The target is a DUF1659 domain-containing protein from Kyrpidia, with this sequence: MVQPNPNSVSLVLVYQVGTTPTGDPVLRRQTYRGIKPGVSPDNLYAAAELIAGLQIHPVYEVDRSEVDELLKQ

Its site combines an exposed strand, a helix with a largely hydrophobic face, and the loops at either end of that helix.

The starting design is a 91-residue minibinder: SEEEEEEFGPGEPELEDMDEEDMKKFIKALRKEAKKIRKRVKKLKGYKPPEVGVIYNKKKKTIRIRQVYEPKDDKDEDKKEIEIIIEIKLN

The predicted pose of the binder on its target:
């Protein structure tokens, strides 16, 4: 049986730093890699809000991404 | 190795090996410092809003915050780029 074993989590902050002439958002991403998978989504989001609050670009979205190791038993 | 400038901001943001307890300490520490940092940002006149990078070093139990300020008027020869580095211990 193959089972996933969470290996790492990334927190991605997506900021809107501008607008194109056609009205589309100009986005920039900061990715914080290597977070342990046991960190709660609530605490990830709280961290994201605090980091984002250190600059003035509006937050477009906050993402959590996870990489899992696949293990065959 | 040196940070790549392909994505965003001053230096590579990294929270490597941060677990739930580290994250709680990080949140607590950053809340305490955030008011001071926001106050400094508001006092720095003639500059664009800063770009900010945050790095956690688990071995040292430190958070490093880098802020880079560029002048609003890039023709103003009296103003130059300012880099501010703040280091916070979690213990």
């Amino acid at each position: 049986m193959v089972q996933p074993n969470p290996n790492s989590v990334s927190l991605v902050l997506v900021y809107q730093v501008g607008t194109t002439p056609t009205g589309d958002p100009v986005l920039r991403r900061q990715t914080y890699r290597g977070i342990k998978p046991g960190v709660s989504p609530d605490n990830l989001y709280a961290a994201a809000e605090l980091i984002a609050g250190l600059q003035i670009h509006p937050v477009y979205e906050v993402d959590r991404s996870e990489v899992d190791e696949l293990l065959k038993q | 190795s040196e940070e790549e400038e392909e994505e965003f901001g001053p230096g590579e943001p990294e929270l490597e090996d941060m677990d739930e307890e580290d994250m709680k300490k990080f949140i607590k520490a950053l809340r305490k410092e955030a008011k001071k940092i926001r106050k400094r940002v508001k006092k720095l006149k003639g500059y664009k809003p800063p770009e900010v990078g945050v790095i956690y070093n688990k071995k040292k139990k430190t958070i490093r915050i880098r802020q880079v300020y560029e002048p609003k008027d890039d023709k103003d020869e009296d103003k130059k780029e300012i880099e501010i580095i703040i280091e916070i211990k979690l213990n």

On the target, the strand runs from Arg28 to Ile35, and the helical face from Asn43 to Leu54. Every substitution is made in the binder, and each mutant is compared with the baseline, the best design up to that point. All structures and changes in binding are computed predictions, with nothing measured at the bench.

## Mutant 1: Ile37 to Met

My guess from the prediction is that Ile37 to Met leaves binding unchanged. Ile37, in the binder's second helix, rests against target Leu54, and methionine does the same. Either hydrophobic side chain seems adequate, and the baseline keeps isoleucine.

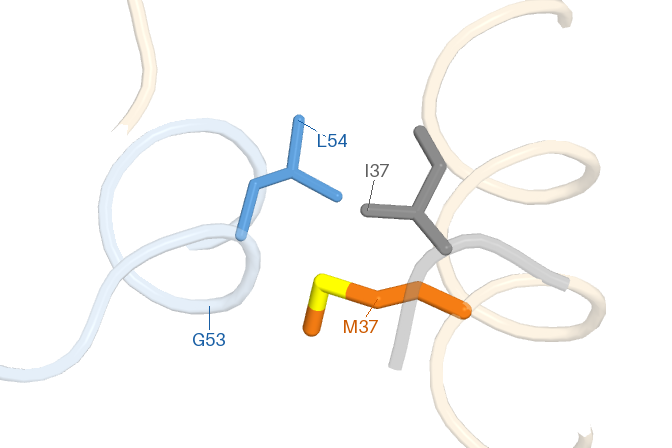
Ile37 to Met beside target Gly53 and Leu54, with the old side chain in gray, the new one in orange and target residues in blue. Each close-up shows one of several predicted models, with close polar atoms joined by dashes; the text follows the consensus of the predictions, so the two can differ.

## Mutant 2: Glu12 to Asp

Where Glu12 is changed to Asp, predicted affinity is preserved. Glu12, in the binder's first strand, forms a salt bridge with target Arg33, whereas the shorter aspartate finds no lasting partner. That bridge appears dispensable, but with nothing gained, Glu12 stays.

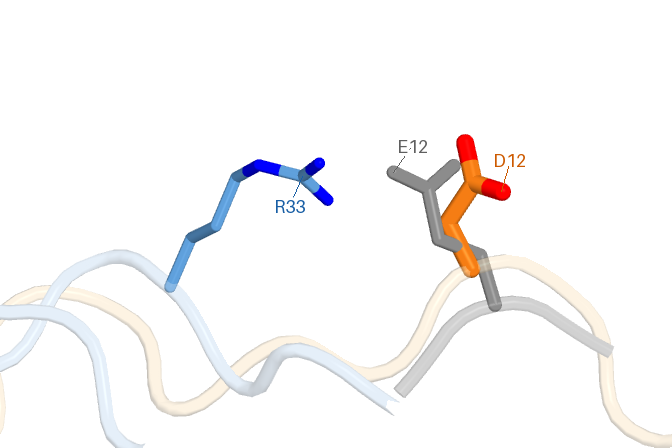
Glu12 to Asp, shown with target Arg33.

## Mutant 3: Ile27 to Met

The binder bearing Ile27 to Met is predicted to engage the target about as tightly as the baseline does. From the second helix, both side chains lie against target Asn43, Ala46, Ala47 and Leu50. Nearby, binder Met23 trades target Ile35 and Asn43 for Ala47, suggesting that the packing can adjust to a longer residue. Ile27 is retained.

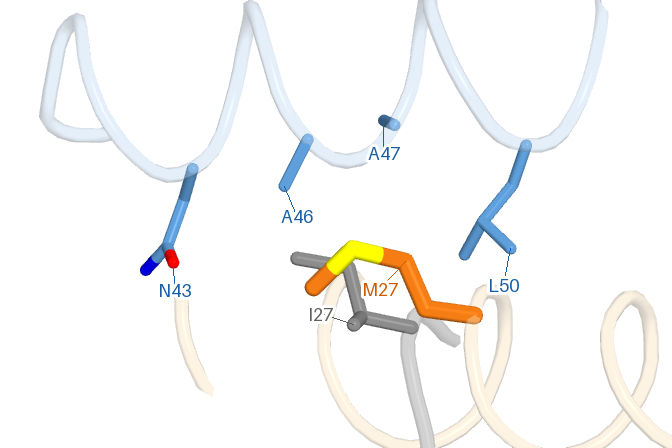
Ile27 to Met among target Asn43, Ala46, Ala47 and Leu50.

## Mutant 4: Asp17 to Ser

It would seem that Asp17 to Ser leaves modelled affinity where it was. This loop residue shares a backbone hydrogen bond with target Gly34, which serine can make equally well. A salt bridge also appears between binder Glu6 and target Arg28, without evident benefit, and the baseline stands.

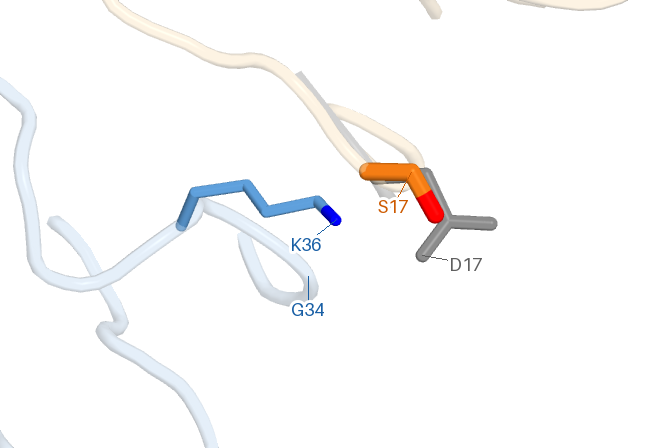
Asp17 to Ser near target Gly34 and Lys36.

## Mutant 5: Pro50 to Asp

My reading of the prediction is that Pro50 to Asp strengthens binding. In the binder's second strand, proline only grazes target Leu54 and Gln55, and aspartate is just as lightly engaged with Gln55, Ile56 and His57.

The clearer changes lie elsewhere. Binder Lys48 settles against target Ile56, binder Gln67 hydrogen-bonds to the backbone of target Leu54, and binder Met18 adds a backbone bond to target Gly34. Binder Asp19 loosens from target Lys36, and binder Glu51 loses its bridge to target Arg28. Removing proline's rigid ring may let the strand seat better. Asp50 joins the baseline.

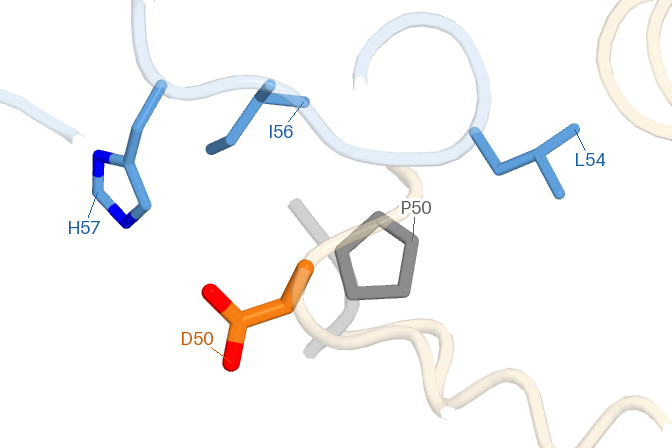
Pro50 to Asp with target Leu54, Ile56 and His57.

## Mutant 6: Ile27 to Val

Where Ile27 becomes Val, computed affinity slips. Valine still meets target Ala47 and Leu50 and picks up Ala46, but no longer reaches Asn43. The bond from binder Met18 to target Gly34 also goes. Since methionine was tolerated, this helix position probably needs more hydrophobic bulk than valine offers. Ile27 stays.

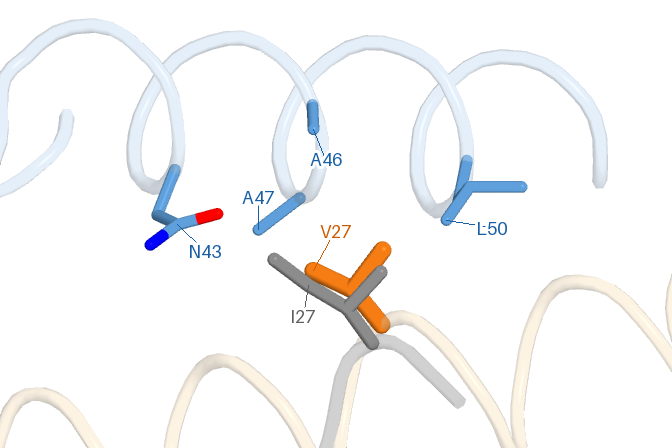
Ile27 to Val facing target Asn43, Ala46, Ala47 and Leu50.

## Mutant 7: Asp50 to Asn

With Asp50 to Asn, the binder is expected to hold the target about as tightly as the baseline does. Asparagine brushes target Gln55 and His57, giving up only a faint contact with Ile56. The earlier gain at this strand position therefore seems not to depend on negative charge. Asp50 is kept.

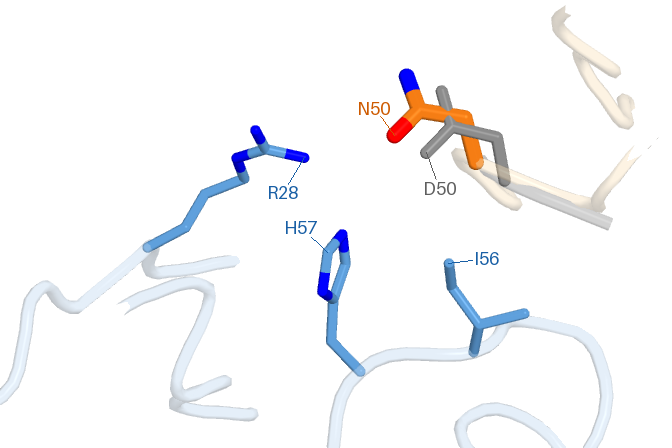
Asp50 to Asn alongside target Arg28, Ile56 and His57.

## Mutant 8: Met18 to Tyr

It would seem that Met18 to Tyr leaves predicted affinity lower. In the loop before the binder's second helix, Met18 makes backbone hydrogen bonds with target Gly34 and Lys36, and tyrosine keeps only the Lys36 pairing. The mutant fares worse even though binder Lys58 no longer sits near the like charge of target Lys36. The bulky ring may fit this loop poorly, though the contacts do not settle the cause. Met18 remains.

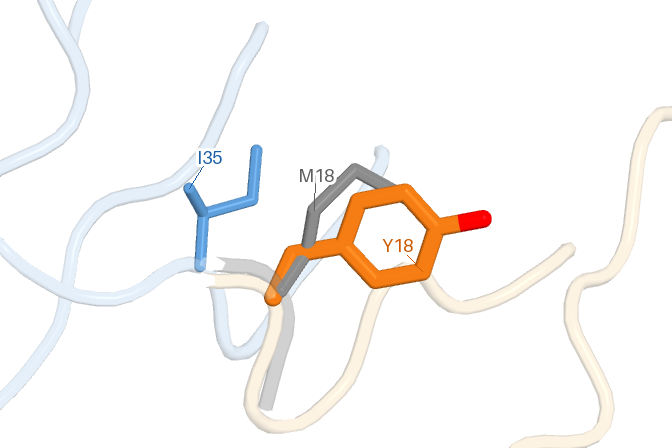
Met18 to Tyr next to target Ile35.

## Mutant 9: Gln67 to Glu

Going by the prediction, my guess is that Gln67 to Glu makes little difference to binding. Gln67, in the third strand, hydrogen-bonds to the backbone of target Leu54. Glutamate lacks the amide donor and merely skims that residue, so the bond looks to be of minor value. The baseline is unaltered.

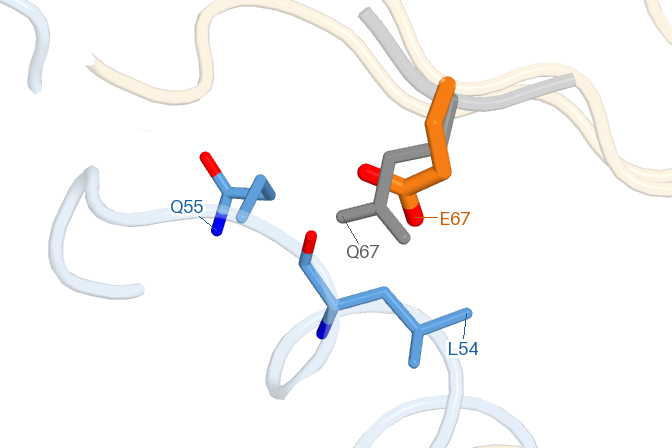
Gln67 to Glu near target Leu54 and Gln55.

## Mutant 10: Asp19 to Lys, Phe26 to Glu, Lys48 to Arg

Where Asp19 to Lys, Phe26 to Glu and Lys48 to Arg are made together, predicted affinity falls sharply. The mutant cannot be placed reliably on the target, so its contacts are unknown. In the baseline, loop residue Asp19 lies lightly against target Lys36 and Val39, helix residue Phe26 covers target Ala47 and Ile51, and strand residue Lys48 leans on target Ile56.

Burying glutamate against a hydrophobic patch is a plausible cause, and Lys19 could also repel target Lys36. The effects cannot be separated here, and none of these substitutions is kept.

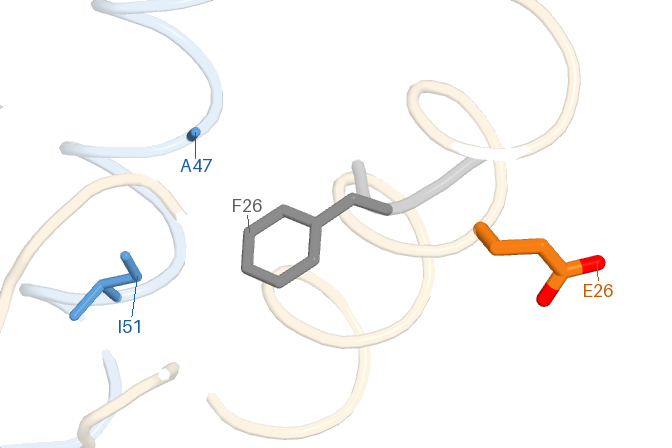
Phe26 to Glu with target Ala47 and Ile51, the mutant overlaid on the baseline's pose.

## Mutant 11: Asp19 to Leu, Gly53 to Ser, Lys58 to Met

The binder bearing Asp19 to Leu, Gly53 to Ser and Lys58 to Met is modelled as binding about as tightly as the baseline. Leu19 makes fuller contact with target Lys36. Ser53, in the second strand, stays at the fringe of target Gln30 and Tyr32, as glycine does, and Met58 removes a loop's positive charge from beside target Lys36.

Binder Asp17 gains a salt bridge to that lysine, while binder Met18 loses its bond to target Gly34. These changes may cancel or may each be small. None is carried forward.

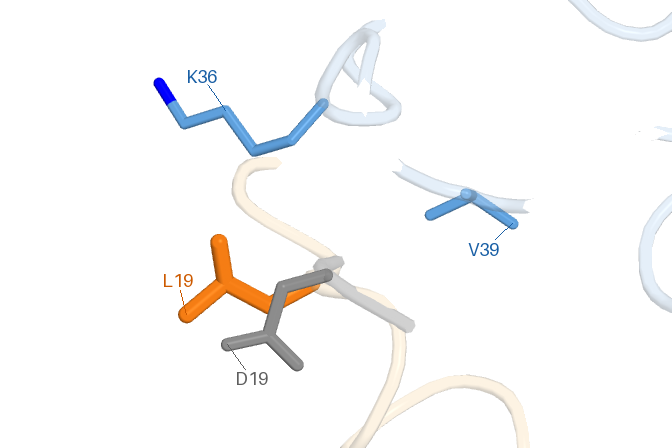
Asp19 to Leu beside target Lys36 and Val39.

## Mutant 12: Met23 to Glu

It appears that Met23 to Glu leaves computed affinity far lower. Met23 extends from the second helix to nestle among target Ile35, Val39 and Asn43, where the target's strand turns toward its helix. With glutamate, no dependable arrangement of the complex emerges. The likely reason is the cost of stripping water from a charge in this mostly nonpolar spot. Met23 stays.

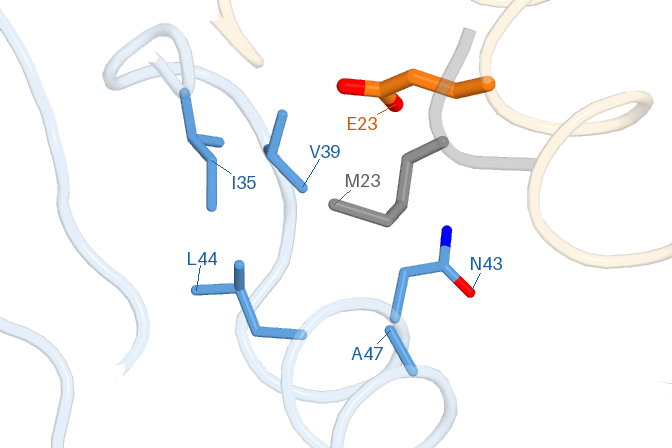
Met23 to Glu, superimposed on the baseline's pose, with target Ile35, Val39, Asn43, Leu44 and Ala47.

## Mutant 13: Pro49 to Ile

My expectation from the model is that Pro49 to Ile strengthens binding. Pro49, in the second strand, sits against target Gln55 and Ile56 but has no backbone NH to donate. Isoleucine forms a backbone hydrogen bond with target Ile56 while contacting Leu54 and Gln55.

Next door, binder Asp50 gains a salt bridge with target Arg28 and backbone hydrogen bonds to Arg28 and His57. A strand-favoring residue seems to bring this whole segment into register. Ile49 joins Asp50 in the baseline.

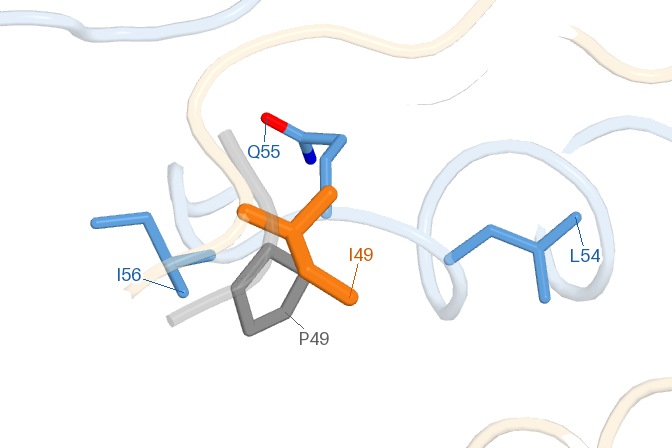
Pro49 to Ile with target Leu54, Gln55 and Ile56.

## Mutant 14: Glu20 to Gln

Where Glu20 is changed to Gln, modelled affinity holds steady. At the start of the second helix, either residue hydrogen-bonds to target Ser40 and Asn43, including the serine's backbone, so charge seems unnecessary. Binder Glu12 and Glu14 gain salt bridges to target Arg33 with no clear effect. The baseline does not change.

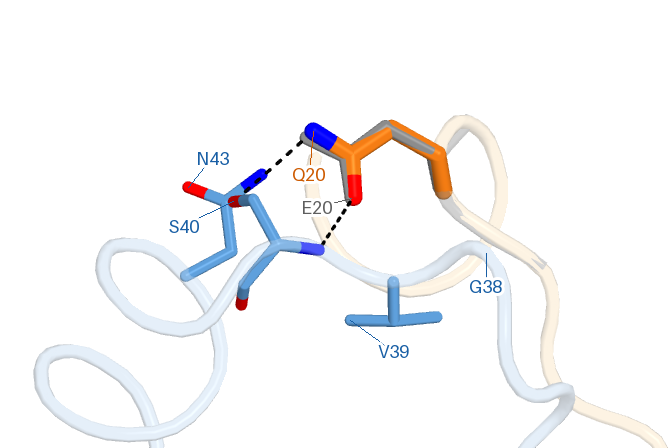
Glu20 to Gln among target Gly38, Val39, Ser40 and Asn43.

## Mutant 15: Ile49 to Leu

The binder bearing Ile49 to Leu is predicted to engage the target far less tightly than the baseline does. Leucine keeps contact with target Gln55 but loses Leu54 and the backbone bond to Ile56. Binder Asp50 also loses its backbone bond to target His57.

Leucine has a backbone NH too, so simply replacing proline is apparently insufficient here. Isoleucine's branch next to the backbone probably favors the extended shape these bonds need. Ile49 is retained.

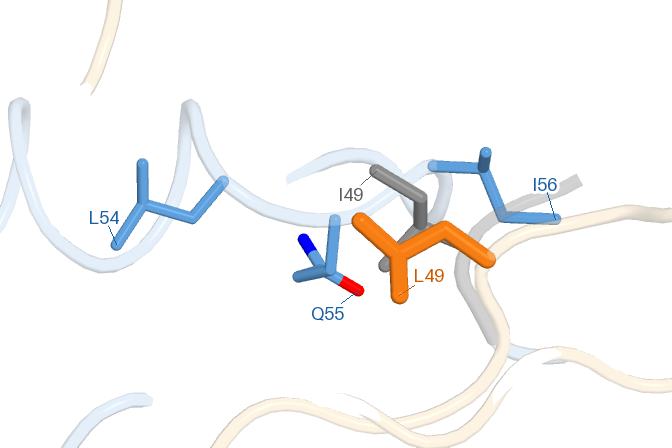
Ile49 to Leu with target Leu54, Gln55 and Ile56.

## Mutant 16: Pro13 to Tyr, Glu20 to Gln, Lys79 to Leu

It would seem that Pro13 to Tyr, Glu20 to Gln and Lys79 to Leu together leave predicted affinity higher. In the first strand, Pro13 rests only on target Tyr32. Tyrosine keeps that contact, adds packing and a hydrogen bond with target Gln30, and pairs its backbone with target Thr31 and Arg33. Binder Gly11 also pairs with target Thr31, and binder Glu14 forms a salt bridge with target Arg33. Some packing on target Tyr32, Ile51 and Gln55 is lost elsewhere.

Gln20 keeps glutamate's hydrogen bonds and was neutral alone, while loop position 79 has no stable target contact with either side chain. Longer strand pairing around Tyr13 is thus a plausible explanation, but no mutant isolates it. All three substitutions are kept.

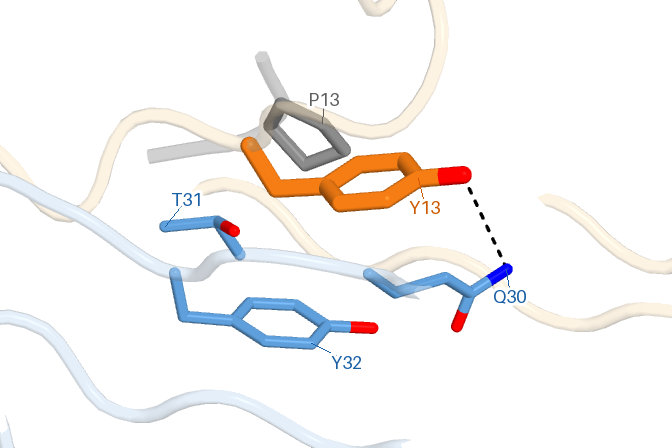
Pro13 to Tyr beside target Gln30, Thr31 and Tyr32.

## What the target wants

The best design is mutant 16, which carries Tyr13, Gln20, Ile49, Asp50 and Leu79 and is predicted to bind far better than the start. Its sequence is: SEEEEEEFGPGEYELEDMDQEDMKKFIKALRKEAKKIRKRVKKLKGYKIDEVGVIYNKKKKTIRIRQVYEPKDDKDEDLKEIEIIIEIKLN

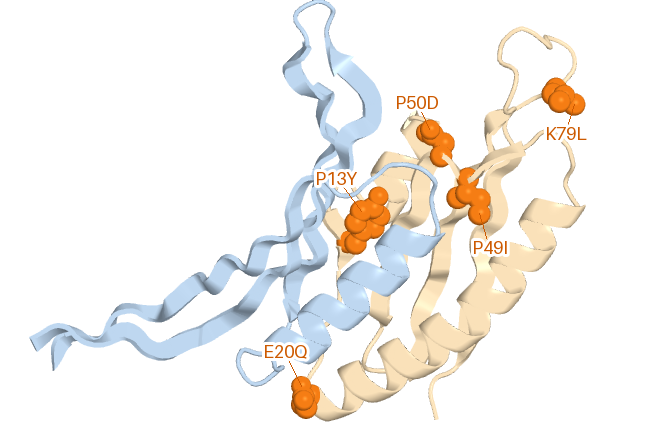
The whole final complex, with the target in pale blue, the binder in pale orange and side chains that differ from the start as orange spheres.

The predictions favor backbone pairing at both ends of the site. Binder residues 11 to 18 follow target Thr31 to Lys36, with tyrosine at 13 in the best design and methionine preferred over tyrosine at 18. Binder positions 49 and 50 meet target Ile56, His57 and Arg28. Position 49 favors isoleucine over proline or leucine, while 50 did equally well with aspartate or asparagine when they were compared. Every improvement included the removal of a proline from one of these segments.

Between them, the predictions favor a hydrophobic helix face, with binder Met23, Phe26, Ile27 and Leu30 covering target Ile35, Val39, Ala47 and Leu50. Position 27 accepts isoleucine or methionine, as does position 37 against target Leu54. At the polar edge, position 20 can use glutamate or glutamine to reach target Ser40 and Asn43.

The predictions argue against a negative charge at binder position 23, and possibly at 26, against shrinking 27 to valine, and against proline in the pairing strands. Adjusting peripheral charges and salt bridges, by itself, does little for computed binding.